The target was a bacterial AsnC family transcriptional regulator.

Target sequence: MAGTDPEAVQPDDGLDAIDRSLIVALQADGRLTYAELGAEVGLSAGGARLRVRRLEERGIVQVVGVTDPLKLGYERMAMLHLSVEGDVQRVADEIGALEGVIYLVVGAGSYDLLVEVIAVNAEALLELINGRIRTIPGVSRCETFSYYNIHTHRFTWGPR

Starting minibinder sequence: SNPAIKFLMILVHRMQHFALMAQQVYESGDYSEEARKEMNMYIMLAYHAKAEFNKVAEKVKDMPEAKEISKEMKEAFDLAEKYYDEYVANS

Folding the sequences together gives this model.
């Protein structure tokens, strides 16, 4: 294969097998060096770095705010899509500090944040959403896309 | 409930959400740059959730509950991949 060519480094339109392997490796240990990532997928450290940078430039994933999911007694969950006016990072930081936020992604496209919330019961869940999250300055839209009772696997799709 | 089992159920629900979102992008027929980025995000989040699931599921692989939840994860992940692959094929 020909040597590296800066002009040949272009975004792929989709995920190839190496991209999928890099995503899996980063999830398993987000502290891996590029040399370690490369070794897992058969790339040099530089090759792995270029692929990860391309994925980031495409706006594909920035996962933040992984909360301890083993808190006992939490029974209700929802997935939220938020639109934010102004400082998205400040709003993300404020949401990520709330008890009951177990997953937070800075998104792209039709929303700014994907937020997963959990609470001890439905009323506590709605108070977290309506009383704490929707009231944050800058949250311009908050849609509940799914709503689960974890024990019964009962859920409701779509905006609430 | 076992805390690891509860977390596996959370990961399945998360995967089901990503599959739903991928389905909605596919069915919208929107192939703009913004929609493509959004679809790519959902599939990457799906792979992220699957990797986390596999790590936790290994610790409880012999439990009957884990086996059933693993079937649910596979079904949800396959669906997310299906909509992503169909979207890319049509774009």
């Amino acid at each position: 294969m020909a040597g590296t060519d800066p002009e040949a480094v272009q975004p792929d339109d989709g995920l190839d097998a190496i991209d999928r392997s890099l995503i899996v490796a980063l999830q398993a240990d987000g502290r891996l060096t590029y040399a370690e990532l490369g070794a897992e997928v058969g790339l040099s450290a530089g090759g792995a770095r270029l692929r990860v940078r391309r994925l980031e430039e495409r706006g594909i994933v920035q996962v933040v705010g992984v909360t301890d999911p083993l808190k006992l007694g939490y029974e209700r969950m929802a997935m939220l899509h938020l639109s934010v006016e102004g400082d998205v990072q400040r709003v993300a930081d404020e949401i990520g500090a709330l008890e009951g936020v177990i997953y937070l992604v800075v998104g792209a496209g039709s929303y700014d944040l994907l937020v997963e919330v959990i609470a001890v019961n439905a009323e506590a869940l709605l108070e977290l959403i309506n009383g704490r999250i929707r009231t944050i300055p800058g949250v311009s839209r908050c849609e509940t896309f799914s709503y689960y009772n974890i024990h019964t696997h009962r859920f409701t799709w779509g905006p609430r | 409930s076992n805390p690891a089992i509860k977390f596996l159920m959370i990961l399945v629900h998360r995967m089901q959400h990503f599959a739903l979102m991928a389905q909605q992008v596919y069915e919208s027929g929107d192939y703009s740059e913004e929609a493509r980025k959004e679809m790519n995000m959902y599939i990457m989040l799906a792979y992220h959730a699957k990797a986390e699931f596999n790590k936790v599921a290994e610790k409880v692989k012999d439990m009957p509950e884990a086996k059933e939840i693993s079937k649910e994860m596979k079904e949800a992940f396959d669906l997310a991949e299906k909509y992503y692959d169909e979207y890319v094929a049509n774009s």

All structures and changes in binding described here were computer predictions, not measurements.

Round 1 put Lys6Val/Gln16Ile into the binder's first helix, and the result was expected to be a far weaker binder than the starting design. Lys6 had only grazed the target's Leu72, Gly73 and Tyr74, and Gln16 its Tyr148, Phe155 and Trp157, yet the variant could not be placed reliably. Valine and isoleucine branch close to the backbone, which may have strained the helix. The starting design remained the incumbent.

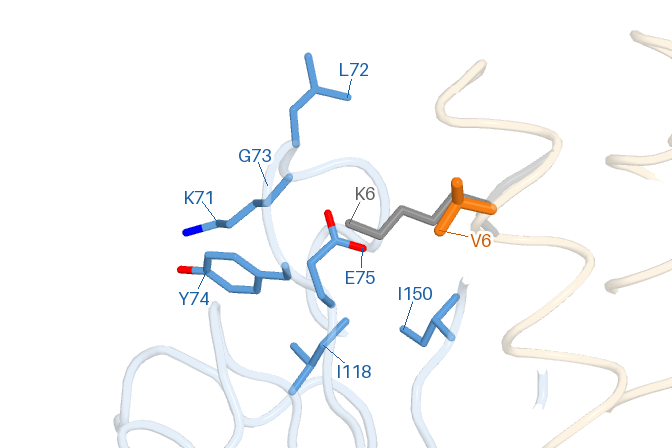
Lys6Val overlaid on the earlier pose, with the old side chain gray, the new one orange and target residues, including Leu72, Gly73 and Tyr74, blue. The close-ups each come from a single predicted structure, whose polar contacts are dashed; the discussion ignores those that don't recur across predictions.

In round 2, Phe18Met/Glu38Trp was expected to give a weaker binder. On the second helix, Trp38 leaned against the target's Ser110, Asp112 and Leu114, but Met18 gave up the phenylalanine's packing against target Tyr103 and Leu114. The binder's His17 also lost its hydrogen bond to target His81. Those losses plausibly outweighed whatever the tryptophan added.

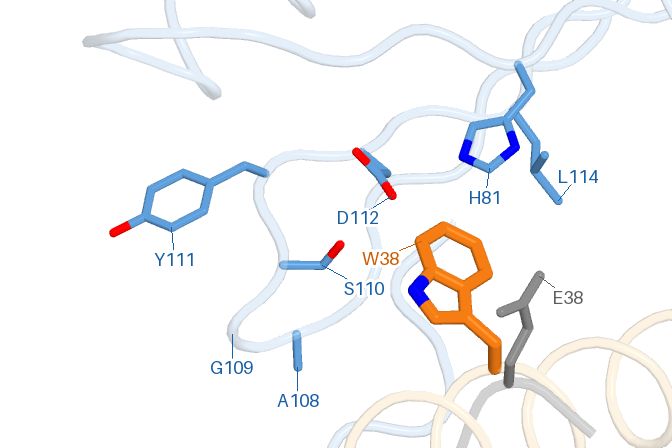
Glu38Trp beside the target's Ser110, Asp112 and Leu114.

Met9Val, in round 3, left predicted binding about the same and was not kept. Valine rested on the target's Ile150 and His153 just as methionine had, while the binder's His13 traded target Met77 and Tyr148 for Tyr147 and Ile150. A smaller hydrophobic side chain seemed sufficient here.

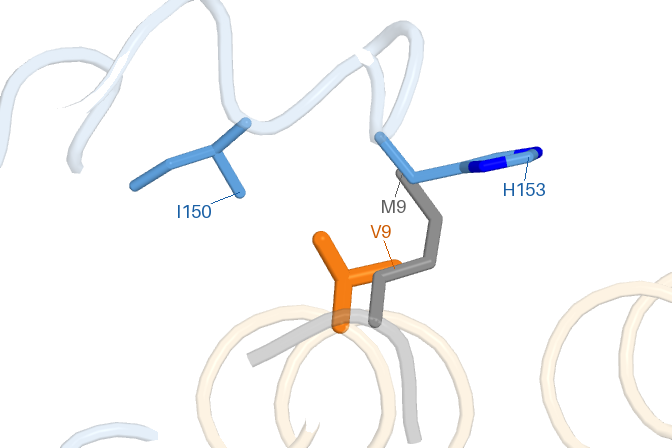
Met9Val with the target's Ile150 and His153.

Round 4 tried Tyr42Arg, which was expected to be a much weaker binder. The tyrosine, on the second helix, had merely brushed the target's His81 and Tyr111, but with arginine no convincing complex emerged. Such light contacts did not explain so large a drop; perhaps the ring supported the binder's own fold.

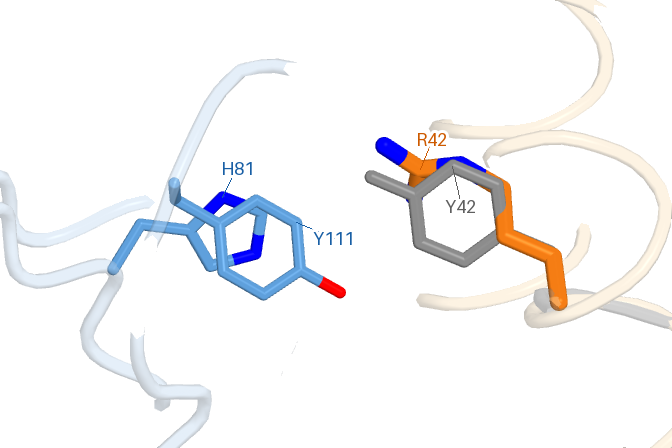
Tyr42Arg overlaid on the earlier pose, near the target's His81 and Tyr111.

With His13Arg/Tyr47Lys in round 5, a far weaker binder was again expected. His13 had lain against the target's Met77 and Tyr148, and Tyr47 against its Arg20; the variant had no dependable binding position. Both mutations replaced a ring with a flexible, positive side chain, and lysine might have been repelled by that arginine, though neither change was tested alone.

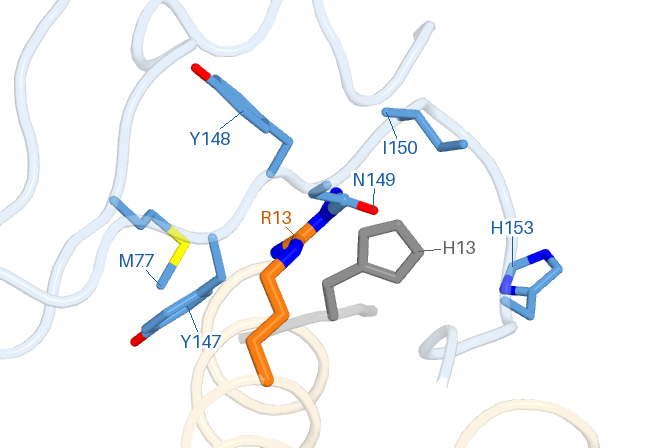
His13Arg among the target's Met77, Tyr147 and Tyr148.

Round 6 made the single mutation Glu38Asp, and this variant was expected to be a stronger binder. Glutamate had only skimmed the target loop at Gly109 and Ser110. Aspartate, one carbon shorter, nestled against both and hydrogen-bonded to the serine's backbone and side chain. Since the charge was unchanged, the likely benefit was a reach that suited the loop. The binder's Lys6 also picked up target Ile150, and its Lys37 and Asn40 met target Arg58. This became the incumbent.

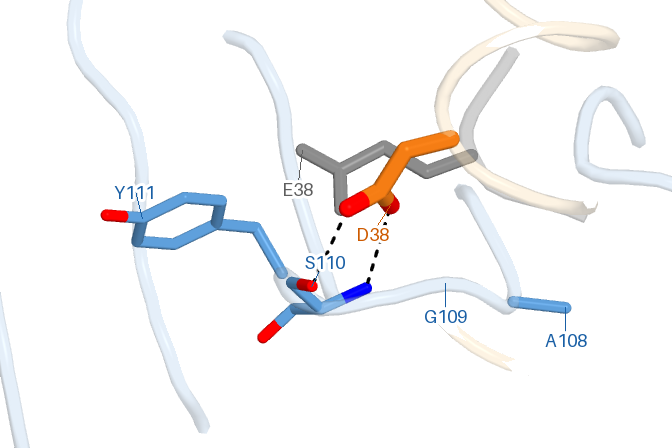
Glu38Asp next to the target's Gly109 and Ser110.

Phe18Glu/Asn40Tyr followed in round 7 and was expected to be a far weaker binder than the new incumbent. Phe18 had sat against the target's Tyr103 and Asn40 against its Arg58, but the variant's placement was too uncertain to read. Burying a charge where an aromatic ring had been is usually costly, although the bulky tyrosine could also have contributed.

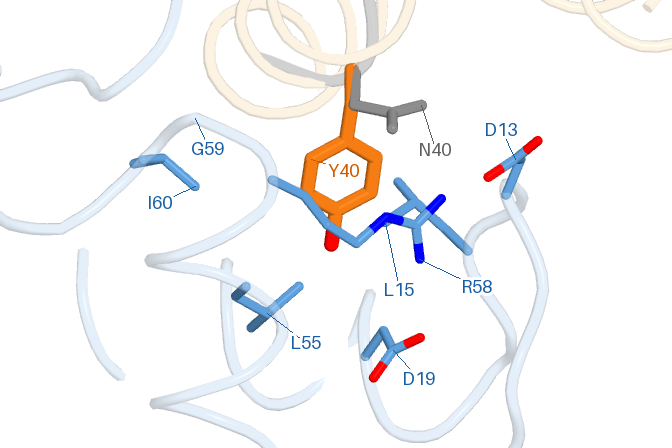
Asn40Tyr overlaid on the earlier pose, with the target's Asp13, Leu15 and Arg58.

Round 8 tested Ile10Arg/Gln16Thr, and the expectation was a much weaker binder. Ile10 had occupied a hydrophobic patch formed by the target's Pro69, Met77 and Ile102, while Gln16 touched target Phe155. No trustworthy arrangement was found afterward. Arginine probably suited that greasy patch poorly, and threonine may have added a cost to the helix.

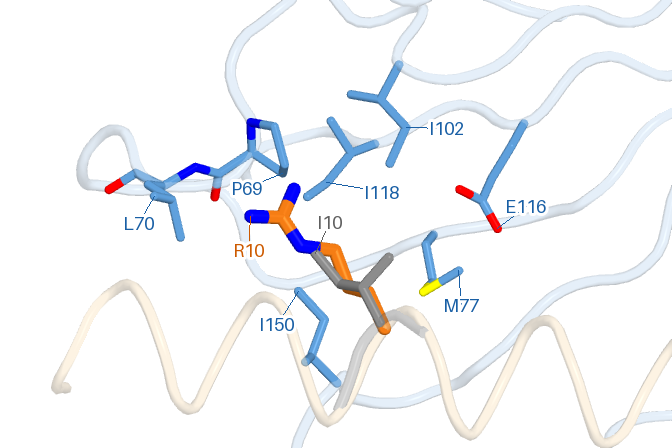
Ile10Arg overlaid on the earlier pose, among the target's Pro69, Met77 and Ile102.

The round 9 variant, Met9Tyr/His17Phe, was expected to be a weaker binder. Tyr9 kept the target's His153 and exchanged its His151 for Tyr148. Phe17 retained target Met79 and Phe145 and reached Leu114 and Trp157, but could not make histidine's hydrogen bond to target His81. The binder shifted, pulling its Ile10 off target Pro69 and its Met21 off target Phe145, and breaking a hydrogen bond from its Lys6 to the target backbone. His17's polar ring may have helped set the alignment.

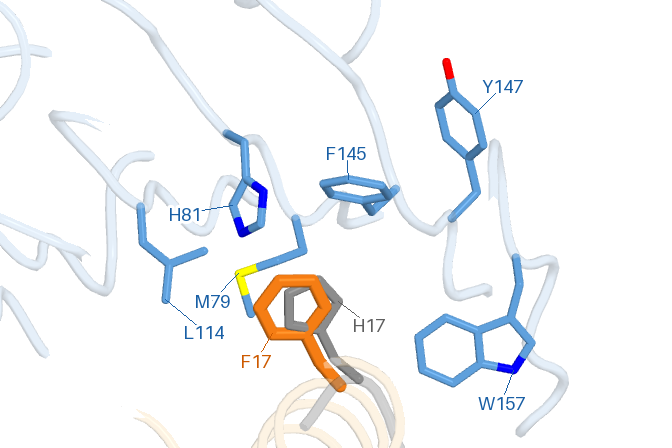
His17Phe with the target's Met79, His81 and Phe145.

Round 10 combined Phe7Tyr/Glu72Leu, producing what was expected to be a stronger binder. Tyr7 covered the target's Pro69 and Leu70 as phenylalanine had, while Leu72, on the third helix, gave up glutamate's hydrogen bond and packing with target His153. The binder moved, bringing its Met41 onto target Ala108 and shedding contacts made by its Lys6, Gln16 and Lys37. These contacts offered no clear explanation for the gain. Both mutations were carried forward.

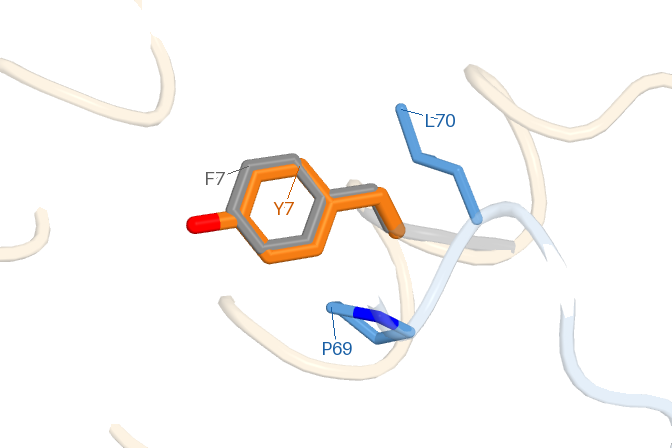
Phe7Tyr by the target's Pro69 and Leu70, with the old binder overlaid on the new pose.

In round 11, Gln24Arg/Glu34Ile was expected to make a stronger binder still. Gln24 had lacked a consistent partner, whereas arginine formed a salt bridge with the target's Glu143 and lay against its Phe145. Ile34 surrendered a hydrogen bond to target Ser110 but fitted against both that residue and Gly109, and the binder's Met41 left target Ala108. The charge pair, the loop packing or both could have been responsible, and the variant became the incumbent.

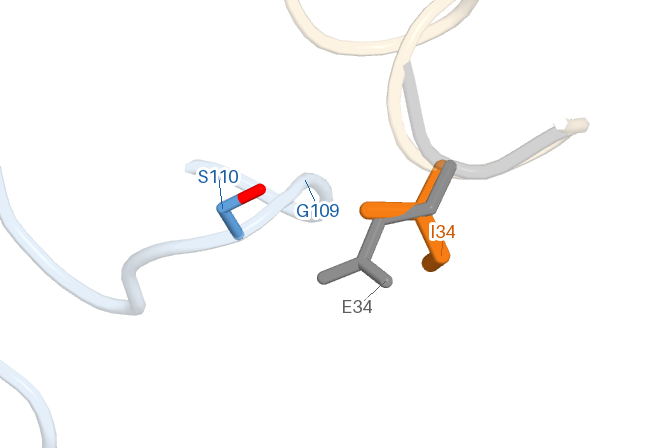
Glu34Ile by the target's Gly109 and Ser110, with the old binder overlaid on the new pose.

Round 12 brought Asn40Gln/Ile69Met, expected to bind about as well as the incumbent. Gln40 lost asparagine's hydrogen bond to the backbone of target Asp13, and binder position 69 had no lasting contact either way. New interactions may have compensated: the binder's Lys6 hydrogen-bonded to the backbone of target Leu72, and its Met9 reached target Ile150. Neither mutation was kept.

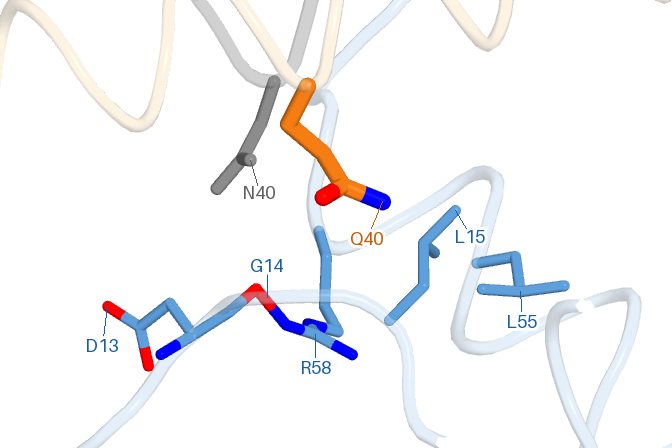
Asn40Gln near the target's Asp13, Leu15 and Arg58.

Ile10Glu/Tyr47Ile, in round 13, was expected to be a far weaker binder. In a shifted pose, Glu10 still touched the target's Met77 but lost its Ile102 and came close to the like charge of target Glu75. Ile47 did not maintain tyrosine's contact with target Ile23. As in round 8, a charge at binder position 10 looked unfavorable, though again a second mutation clouded the cause.

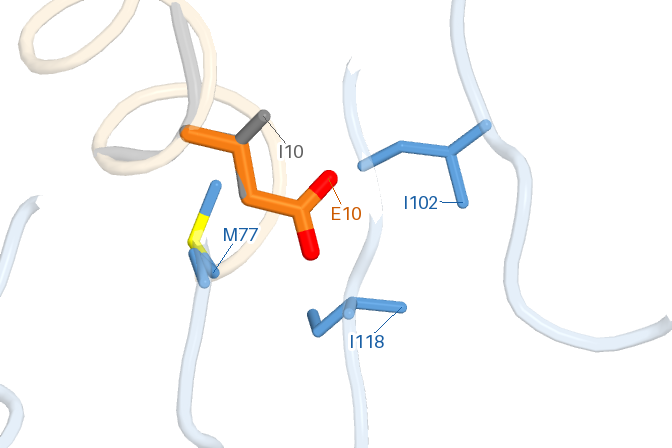
Ile10Glu with the target's Met77, Ile102 and Ile118, the old binder overlaid on the new pose.

For round 14's Asn40Asp/Ala51Tyr, a weaker binder was expected. Asp40 lost the hydrogen bond to the backbone of target Asp13, perhaps because aspartate lacks asparagine's donor group. Ala51 had been just within reach of target Leu26, yet the larger tyrosine found no stable partner. The binder repositioned, and a new hydrogen bond from its Lys6 to the backbone of target Leu72 apparently did not make up the difference.

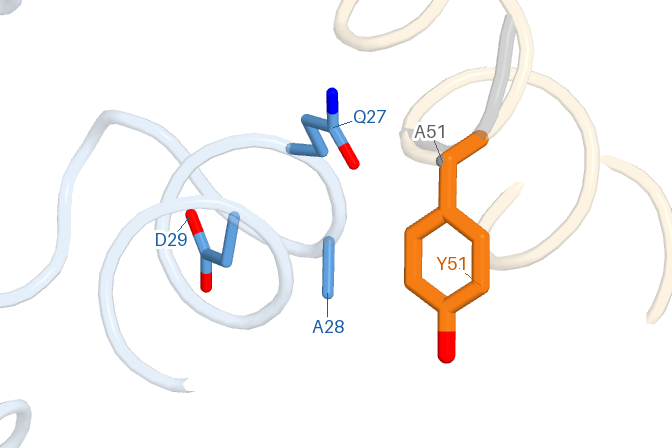
Ala51Tyr near the target's Gln27, Ala28 and Asp29, with the old binder overlaid on the new pose.

Round 15 tried Tyr42Phe/Ile69Val, with essentially no change in expected binding. Phe42 pressed on the target's His81 as tyrosine had, Val69 made no persistent contact, and the binder's Lys6 slipped off target Tyr74. Read alongside round 4, this suggested that the ring at binder position 42 mattered more than its hydroxyl. The incumbent stayed.

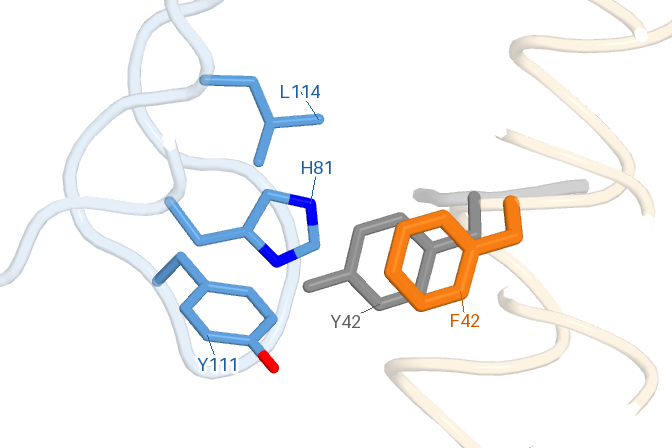
Tyr42Phe beside the target's His81, Tyr111 and Leu114.

The best design overall was the one from round 11, carrying Phe7Tyr/Gln24Arg/Glu34Ile/Glu38Asp/Glu72Leu. It was expected to be a far stronger binder than the start, and its interface was predicted with confidence.

Final sequence: SNPAIKYLMILVHRMQHFALMAQRVYESGDYSEIARKDMNMYIMLAYHAKAEFNKVAEKVKDMPEAKEISKLMKEAFDLAEKYYDEYVANS

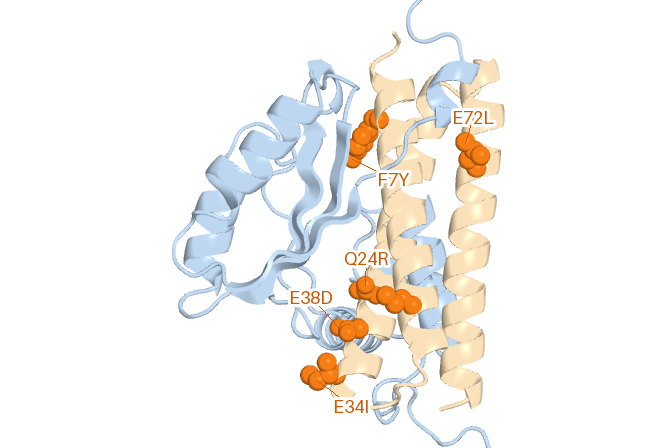
The whole final complex, with the target pale blue, the binder pale orange and side chains that differ from the start as orange spheres.

Against this target, the predictions favored a largely hydrophobic face on two helices, with well-placed polar groups. On the binder's first helix, that meant an aromatic at 7 over target Pro69, a hydrophobic residue at 10 against target Met77 and Ile102, and phenylalanine at 18 against target Tyr103. The binder's His17 hydrogen-bonded to target His81, its Met21 covered target His81 and Phe145, and its Arg14 and Arg24 paired with target Glu116 and Glu143, respectively.

On the second helix, the clearest preference was for a short aspartate at 38, hydrogen-bonded to target Ser110, with the binder's Ile34 alongside. The favored design also had an amide at 40, an aromatic ring at 42, and Met44, Leu45 and Tyr47 covering the target's hydrophobic Ile23, Leu55, Val61 and Val105. The predictions disfavored arginine at binder position 42 and, on the less certain evidence of paired mutations, charged replacements at 10, 13, 18 or 47, side chains branched near the backbone at 6 or 16, and loss of the hydrogen-bonding ring at 17.